The surface this antibody Fv covers is a helix near the target's N-terminus, the loop that follows it, and a neighbouring patch formed by residues from later in the chain. The target is a winged helix-turn-helix domain-containing protein from Enterococcus.

Target sequence: MEFKILRLLMASPGRVFTKKQIYEAVWEDTYIVDDNNIMVYINRLREKLGTRKEESYIQTIRGLGYKIVP

Starting Fv: VH: QVQLQQSGAEVKKPGSSVKVSCKASGGSFSKNPLSWVRQAPGQGLEWMGGILPILDMTNYAQKFQGRVTITADESTSTAYMELSSLRSEDTAVYYCAQGREGSFILHYWGKGTLVTVSS VL: SYVLTQPPSASGTPGQRVAISCSGSNSNIGLLDVHWYQQLPGAAPKLLIYSNNKRPSGVPDRFSGSNSGTSASLAISRLQSEDEADYYCAAVDIKLDETVFGGGTKVTVL

Predicted complex (target, then binder):
Amino acid sequence: MEFKILRLLMASPGRVFTKKQIYEAVWEDTYIVDDNNIMVYINRLREKLGTRKEESYIQTIRGLGYKIVP
Amino acid sequence: QVQLQQSGAEVKKPGSSVKVSCKASGGSFSKNPLSWVRQAPGQGLEWMGGILPILDMTNYAQKFQGRVTITADESTSTAYMELSSLRSEDTAVYYCAQGREGSFILHYWGKGTLVTVSS
Amino acid sequence: SYVLTQPPSASGTPGQRVAISCSGSNSNIGLLDVHWYQQLPGAAPKLLIYSNNKRPSGVPDRFSGSNSGTSASLAISRLQSEDEADYYCAAVDIKLDETVFGGGTKVTVL
Repeated sequence: MEFKILRLLMASPGRVFTKKQIYEAVWEDTYIVDDNNIMVYINRLREKLGTRKEESYIQTIRGLGYKIVP
Repeated sequence: QVQLQQSGAEVKKPGSSVKVSCKASGGSFSKNPLSWVRQAPGQGLEWMGGILPILDMTNYAQKFQGRVTITADESTSTAYMELSSLRSEDTAVYYCAQGREGSFILHYWGKGTLVTVSS
Repeated sequence: SYVLTQPPSASGTPGQRVAISCSGSNSNIGLLDVHWYQQLPGAAPKLLIYSNNKRPSGVPDRFSGSNSGTSASLAISRLQSEDEADYYCAAVDIKLDETVFGGGTKVTVL
């Protein structure tokens, strides 16, 4: 799951993906979205990439979603 | 600017394997996704798979799953693609192509490696 | 068959405009960005247009990209003899979890 999120973000660098867009693309599921799952995966990705809060790779756009900074 | 140097042309027999190398210079190897794309004679481009070296994150096209292995050596800034159980239809030019940091877009391309499979 | 559909050929005379279509689906072009690659005869492909409509440094402004719905288009204005090449569209397909290419369009300058 976390690698599929990263591949989605890197497929359209600079585009903001909402939590809903990430969920529907990655889980391919019509059930109710659990917002905590996406944030957990984003944090795991940031840890593996060796960046925290600086977001040199994955940026949080507060109140909207996430993007990859090129 | 990134430059991608690929290994030389190869002639292989059916049933054998081939391993093509792609050495990158200029830029961050570990954070730049690298893909392998092939082109059979007179045909279009076909994505085989890719790797993000910093995570050892690999992804393969379904068509090649089980026959292709993509690896990266960060100490030499070199990626490898190994294709096993070769058939005559695997005759193609094999390109490596690299994205910029955070991008699967194929910004930079190697010159290609011709692999000929003949009995 | 190719996941993205392009016409096999297109032609024009110098100075004309040529447009190349790329037809996809909701799992690729309808959701994610489209990129275009130029392949000159005997050469490796080269990035021509990325993220639907952006040009890398060194690509003339007579190349432009657009998309709507599940389709994309590459336009070449003021066609020149050096534009004779194969052109490929590409996108990530989220269902396949792969980069997919169109079959390519051979542009001939008459």

All structures and binding changes described here were computed, and none was tested experimentally. Numbering is sequential along each chain, with binder residues marked VH or VL and unmarked residues belonging to the target.

At the start, VH Pro33, VH Leu52 and VH Phe104 gathered around Met10 on the helix, while VH Lys31 and VH Glu101 lay against Tyr57. VL Asp97 formed a salt bridge with Arg7, and VL Asp33 formed another with Arg15.

The first mutant, VH L52I/F104P, lowered computed binding. VH Ile52 in CDR-H2 still touched Met10. In CDR-H3, VH Pro104 touched Met10 and Ala11 but lacked the phenylalanine's Arg7 contact and its backbone hydrogen bond with Met10. The Arg15 salt bridge and the contact between VH Ile105 and Pro13 also disappeared. Proline has no backbone NH to donate, which may have mattered, although the pair does not isolate its effect.

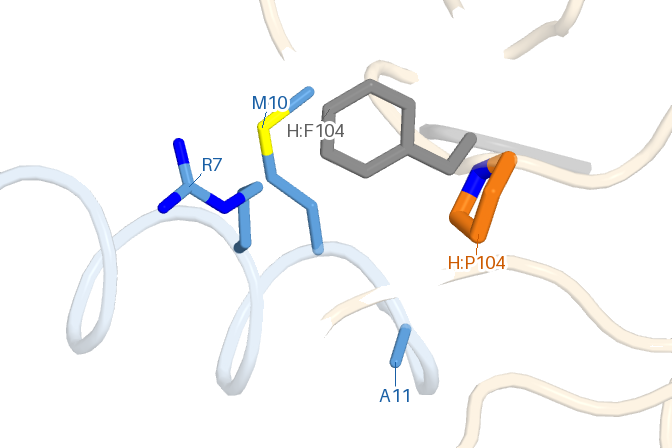
VH F104P beside Arg7, Met10 and Ala11, with the old side chain in gray, the new one in orange and target residues in blue. Here and below, any dashes link polar atoms that lie close in one sampled model; the text counts only contacts that most of the models share.

VH L52I alone was also expected to reduce affinity. Leucine had rested on Met10, but this mutant could not be placed reliably, so its contacts are unknown. Isoleucine branches closer to the backbone, suggesting that shape matters here as well as hydrophobicity.

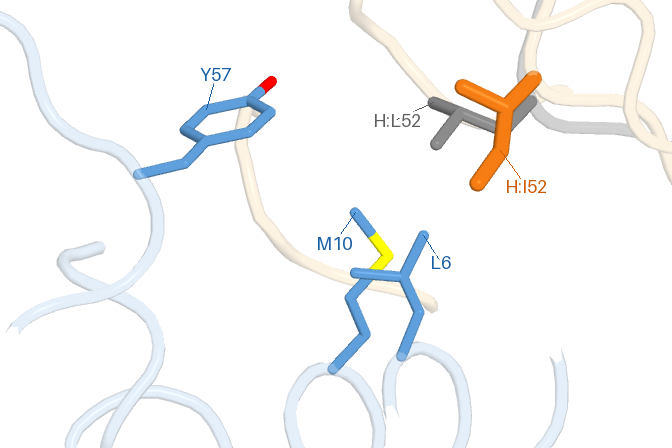
VH L52I with Leu6, Met10 and Tyr57.

With VH L52F, computed binding went down. The model gave no dependable pose to compare with leucine's packing on Met10. A rigid aromatic ring may be too bulky for this spot.

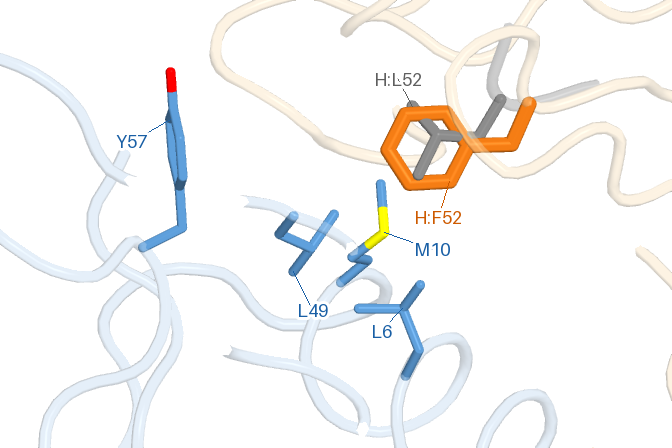
VH L52F with Leu6, Met10, Leu49 and Tyr57.

VH K31Y, in CDR-H1, left computed binding about the same. Lysine had lain against Tyr57 and hydrogen-bonded to it through its own backbone. Tyrosine kept the packing but bonded to the backbone of Leu49 instead, apparently an even trade. The starting design was retained.

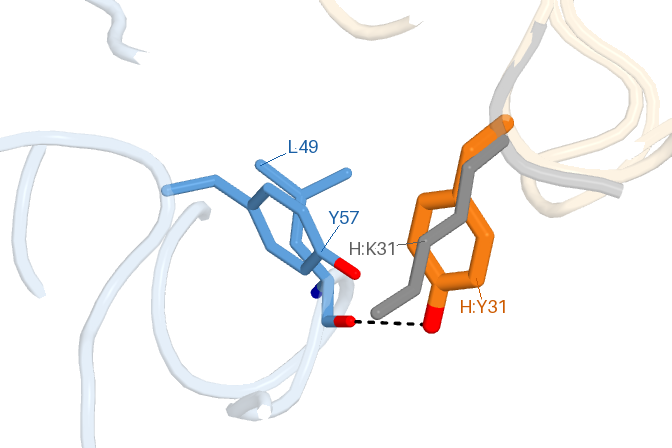
VH K31Y near Leu49 and Tyr57.

VL L32G, in CDR-L1, was expected to enhance affinity. Leucine had covered Leu8 and Phe17, whereas glycine made a backbone hydrogen bond to Arg15. Neighbouring VL Leu31 took over both hydrophobic contacts, and VL His35 gained a hydrogen bond to the Ala11 backbone. Removing the side chain probably let the loop settle more favorably, outweighing the lost packing of VH Lys31 on Tyr57 and VH Ser103 on Pro13. This became the best design so far and the base for the next mutant.

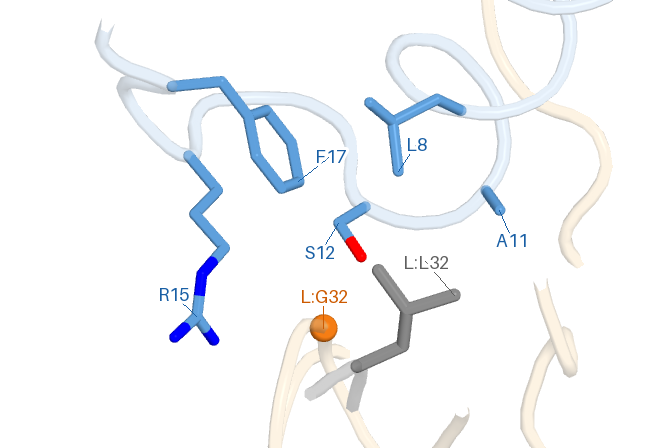
VL L32G with Leu8, Ala11, Ser12, Arg15 and Phe17.

Computed binding held steady with VH G102N. This CDR-H3 glycine had only grazed Met10, Pro13 and Ile68. Asparagine reached Tyr57 and Ile68 and hydrogen-bonded to the Val69 backbone. The cost of taking a polar amide out of water may have cancelled those gains, and the edit was not kept.

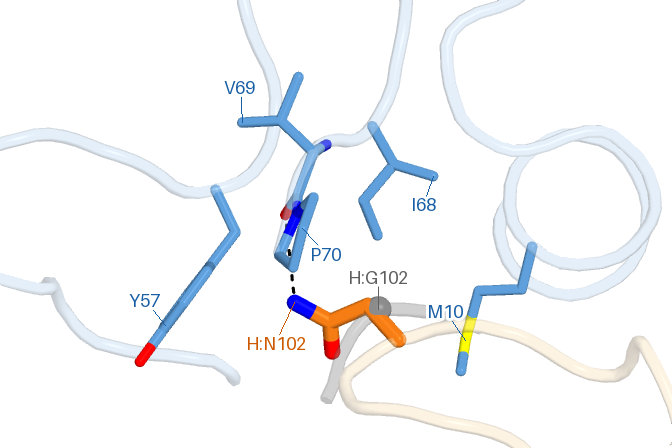
VH G102N with Met10, Tyr57, Ile68 and Val69.

Combining VH I105V with VL D33N sent computed binding sharply down. VH Ile105 had sat against Pro13, and VL Asp33 had engaged both Ser12 and Arg15. No trustworthy pose emerged for the mutant. Neutralizing the aspartate removes the charge needed for its salt bridge, while valine shortens a hydrophobic side chain, so either or both could be responsible.

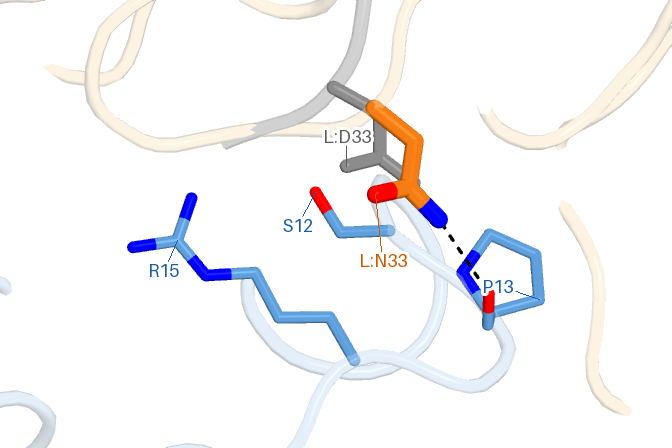
VL D33N near Ser12, Pro13 and Arg15.

VH I105Y was expected to reduce affinity. Unlike isoleucine on Pro13, tyrosine found no consistent partner. The backbone bond between VH Phe104 and Met10 was lost, VL Leu31 left Phe17, and the hydrogen bonds of VL Asp33 rearranged. The larger ring seems to have disturbed the fit of both chains.

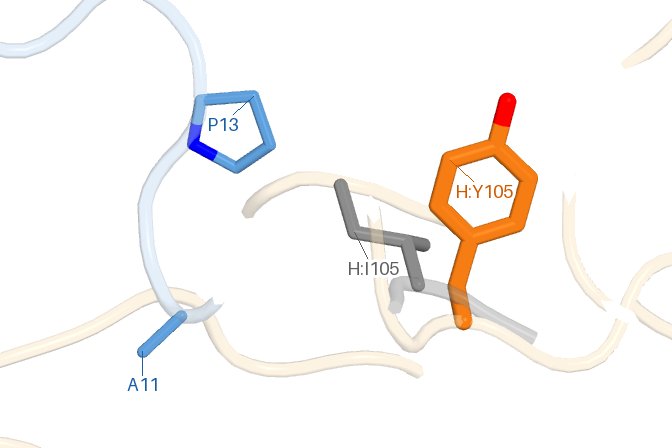
VH I105Y near Ala11 and Pro13.

VH L52S produced a large drop in computed binding. In the best design so far, leucine only brushed Leu6 and Met10, yet the serine mutant had no reliable placement. The leucine may help support the surrounding binder loops, which a small polar residue would do poorly.

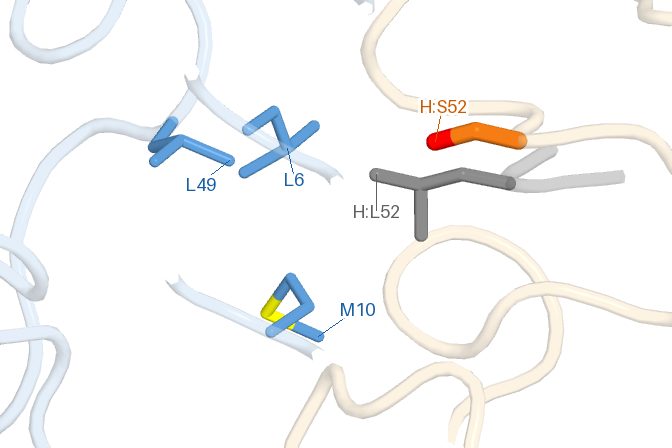
VH L52S with Leu6, Met10 and Leu49.

VL L31I made little difference to computed binding and was not adopted. Isoleucine preserved the backbone hydrogen bond to Arg15 but gave up leucine's contacts with Leu8 and Phe17. Elsewhere, VL Ile94 left Leu8 and VL Asp97 left Lys4, while VH Met57 picked up Arg7. The lost packing was apparently dispensable or compensated.

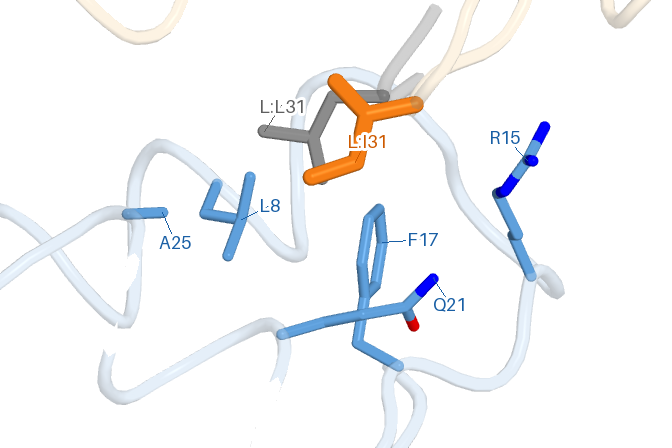
VL L31I with Leu8, Arg15 and Phe17.

For VH G102S/S103F, computed binding fell steeply. Both original residues had made only glancing contacts. VH Ser102 now hydrogen-bonded to the Met10 backbone, while VH Phe103 merely skimmed Arg7 and Met10. Meanwhile, Met10 lost its packing with VH Pro33 and its backbone bond with VH Phe104. The new bond probably came at the expense of a better arrangement, though neither edit can be blamed separately.

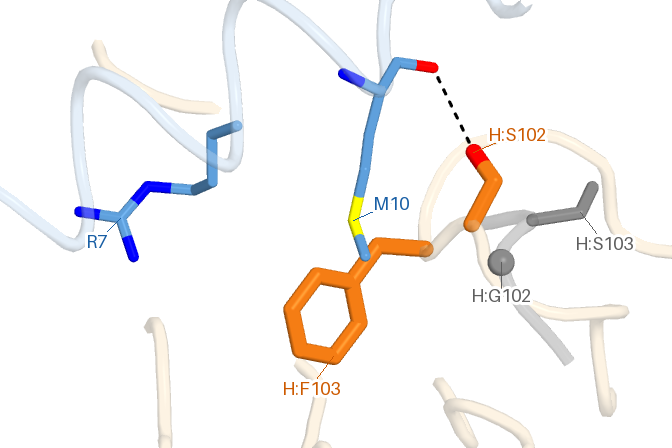
VH G102S/S103F near Arg7 and Met10, with the old binder superimposed on the new pose.

VL D97E, in CDR-L3, lowered computed binding. Glutamate still touched Lys4, but the aspartate's salt bridge with Arg7 was gone, and VL Leu31 came away from Phe17. Since the charge was unchanged, the extra methylene likely put the carboxylate out of position.

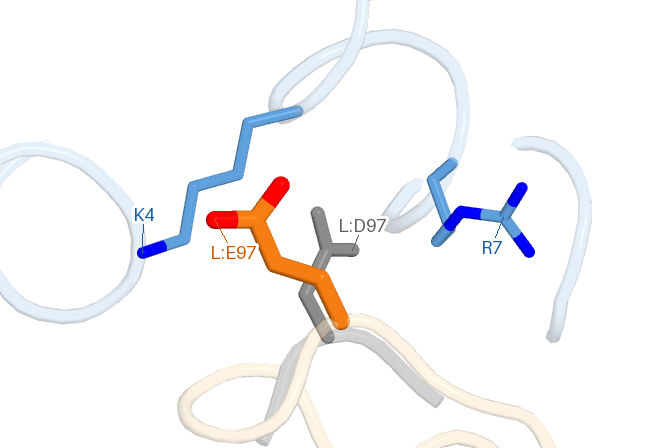
VL D97E beside Lys4 and Arg7.

Expected affinity was essentially unchanged by VL L31R, which was set aside. Leucine's packing on Leu8 and Phe17 and its backbone bond to Arg15 gave way to faint contacts with Arg15, Phe17 and Glu24. Tolerance of such a different residue suggests that this side chain can point toward solvent.

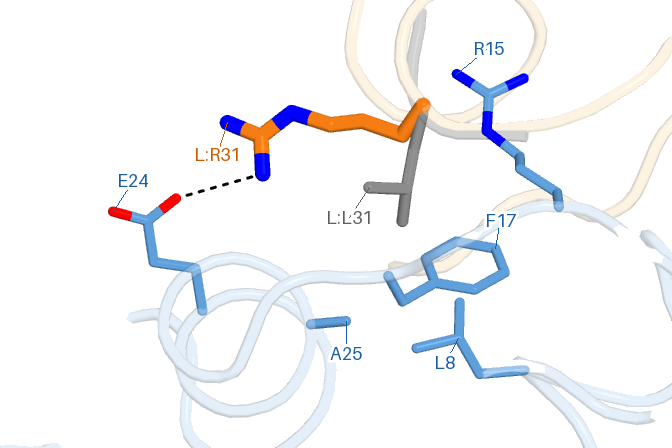
VL L31R with Leu8, Arg15, Phe17 and Glu24.

VH L52Q was expected to reduce affinity greatly. The pose was too uncertain to show what replaced leucine's light contact with Leu6 and Met10. Glutamine is roughly as large as leucine, so bulk alone does not seem to satisfy this nonpolar spot.

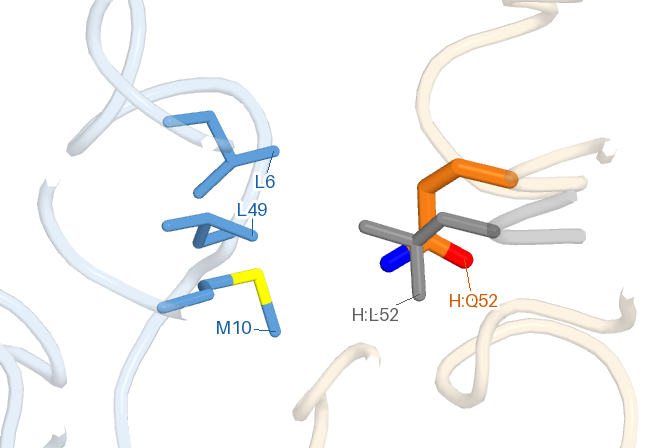
VH L52Q with Leu6, Met10 and Leu49.

The double mutant VL L31E/V92W left computed binding about level. VL Glu31 gave up leucine's contacts and only grazed Arg15, Phe17 and Gln21. In CDR-L3, VL Trp92 kept valine's Ala11 contact and added Arg7. The edits may have offset each other or both been neutral, and neither was carried forward.

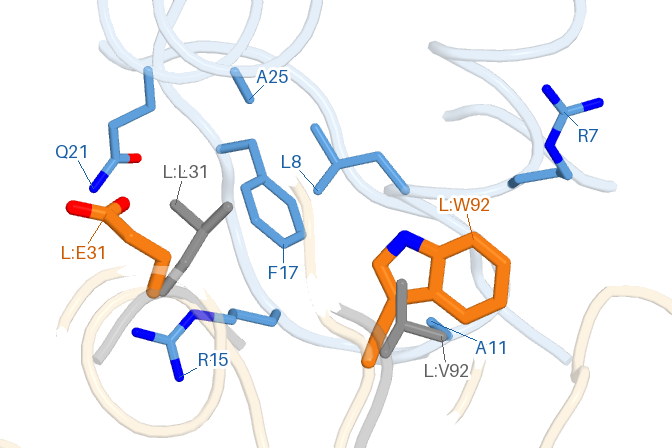
VL L31E/V92W with Arg7, Ala11, Arg15, Phe17 and Gln21.

Computed binding went far down with VH L52Y. Leucine's modest contact with Leu6 and Met10 again gave way to an uncertain pose. Together with the phenylalanine result, this suggests that the position accommodates aromatic rings poorly.

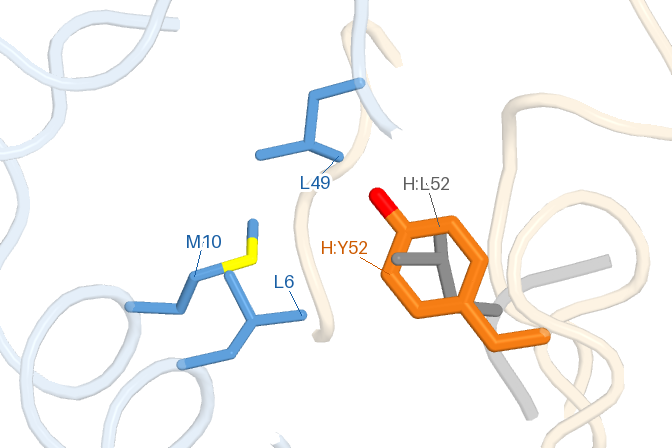
VH L52Y with Leu6, Met10 and Leu49.

With VL V92I, computed binding went up. Isoleucine stayed on Ala11 and extended to Arg7, whose long aliphatic stem offers a packing surface. VH Met57 also gained contact with Arg7, and VH Ser103 with Pro13. One extra carbon plausibly filled a small gap, although tryptophan had reached the same residues without a net gain in its double mutant, so fit may matter more than contact alone. VL V92I joined VL L32G in the best design so far.

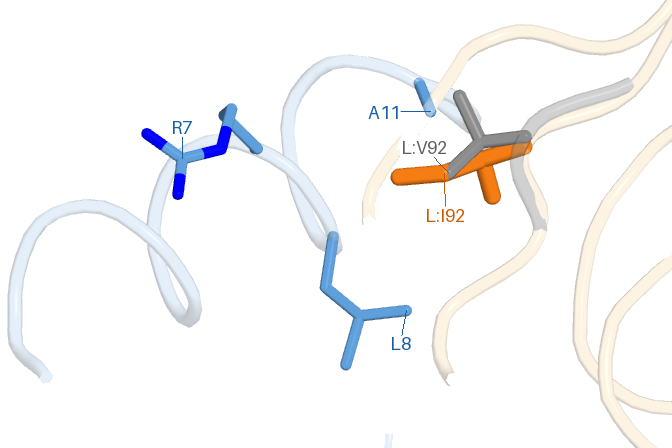
VL V92I beside Arg7, Leu8 and Ala11.

VH G102L/F104T was expected to enhance affinity. Where glycine had hardly reached the target, VH Leu102 nestled among Met10, Leu49, Tyr57 and Ile68. VH Thr104 gave up phenylalanine's Arg7 contact but kept the packing and backbone bond with Met10, adding another hydrogen bond to that residue's backbone. VH Lys31 gained contacts with Leu49 and Tyr57, while VH Leu55 left Phe3 and VH Ser103 left Pro13. Filling the hydrophobic patch and reinforcing the backbone pairing are both plausible causes, but neither edit was tested alone. Both were kept.

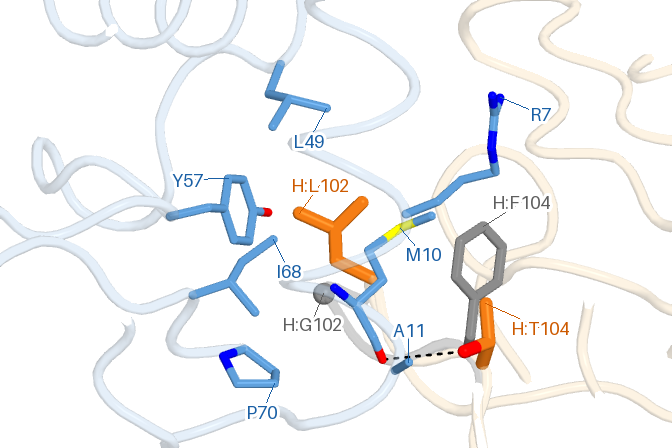
VH G102L/F104T with Arg7, Met10, Leu49, Tyr57 and Ile68.

That mutant was the best overall, carrying VH G102L/F104T and VL L32G/V92I. Its computed binding was far above that of the starting design, and its interface was predicted with confidence.

Final Fv: VH: QVQLQQSGAEVKKPGSSVKVSCKASGGSFSKNPLSWVRQAPGQGLEWMGGILPILDMTNYAQKFQGRVTITADESTSTAYMELSSLRSEDTAVYYCAQGRELSTILHYWGKGTLVTVSS VL: SYVLTQPPSASGTPGQRVAISCSGSNSNIGLGDVHWYQQLPGAAPKLLIYSNNKRPSGVPDRFSGSNSGTSASLAISRLQSEDEADYYCAAIDIKLDETVFGGGTKVTVL

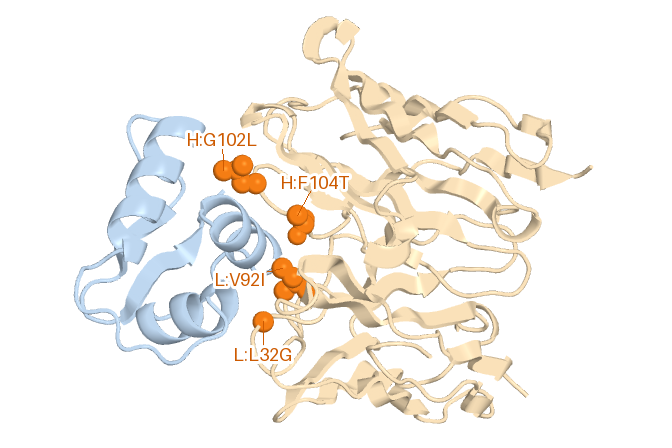
The final complex, with the target in pale blue, the binder in pale orange and the side chains that differ from the start as orange spheres.

For this target, the predictions favor a binder that surrounds Met10 with nonpolar side chains while hydrogen-bonding to its backbone. That means keeping VH Pro33 and VH Leu52, and pairing leucine at VH 102, which reaches Leu49, Tyr57 and Ile68, with threonine at VH 104. Around this core they favor isoleucine at VH 105 against Pro13, isoleucine at VL 92 against Arg7 and Ala11, and glycine at VL 32. Aspartates at VL 33 and VL 97 supply the salt bridges to Arg15 and Arg7, though VL 33 was only changed alongside another edit.

VL 31 tolerated varied side chains and VH 31 accepted tyrosine, without predicted benefit. The predictions argue against every replacement tried at VH 52, even isoleucine, and against tyrosine at VH 105 or glutamate at VL 97. They also disfavor CDR-H3 changes that break the backbone bond between VH 104 and Met10, since computed binding went down in each mutant seen to lose it.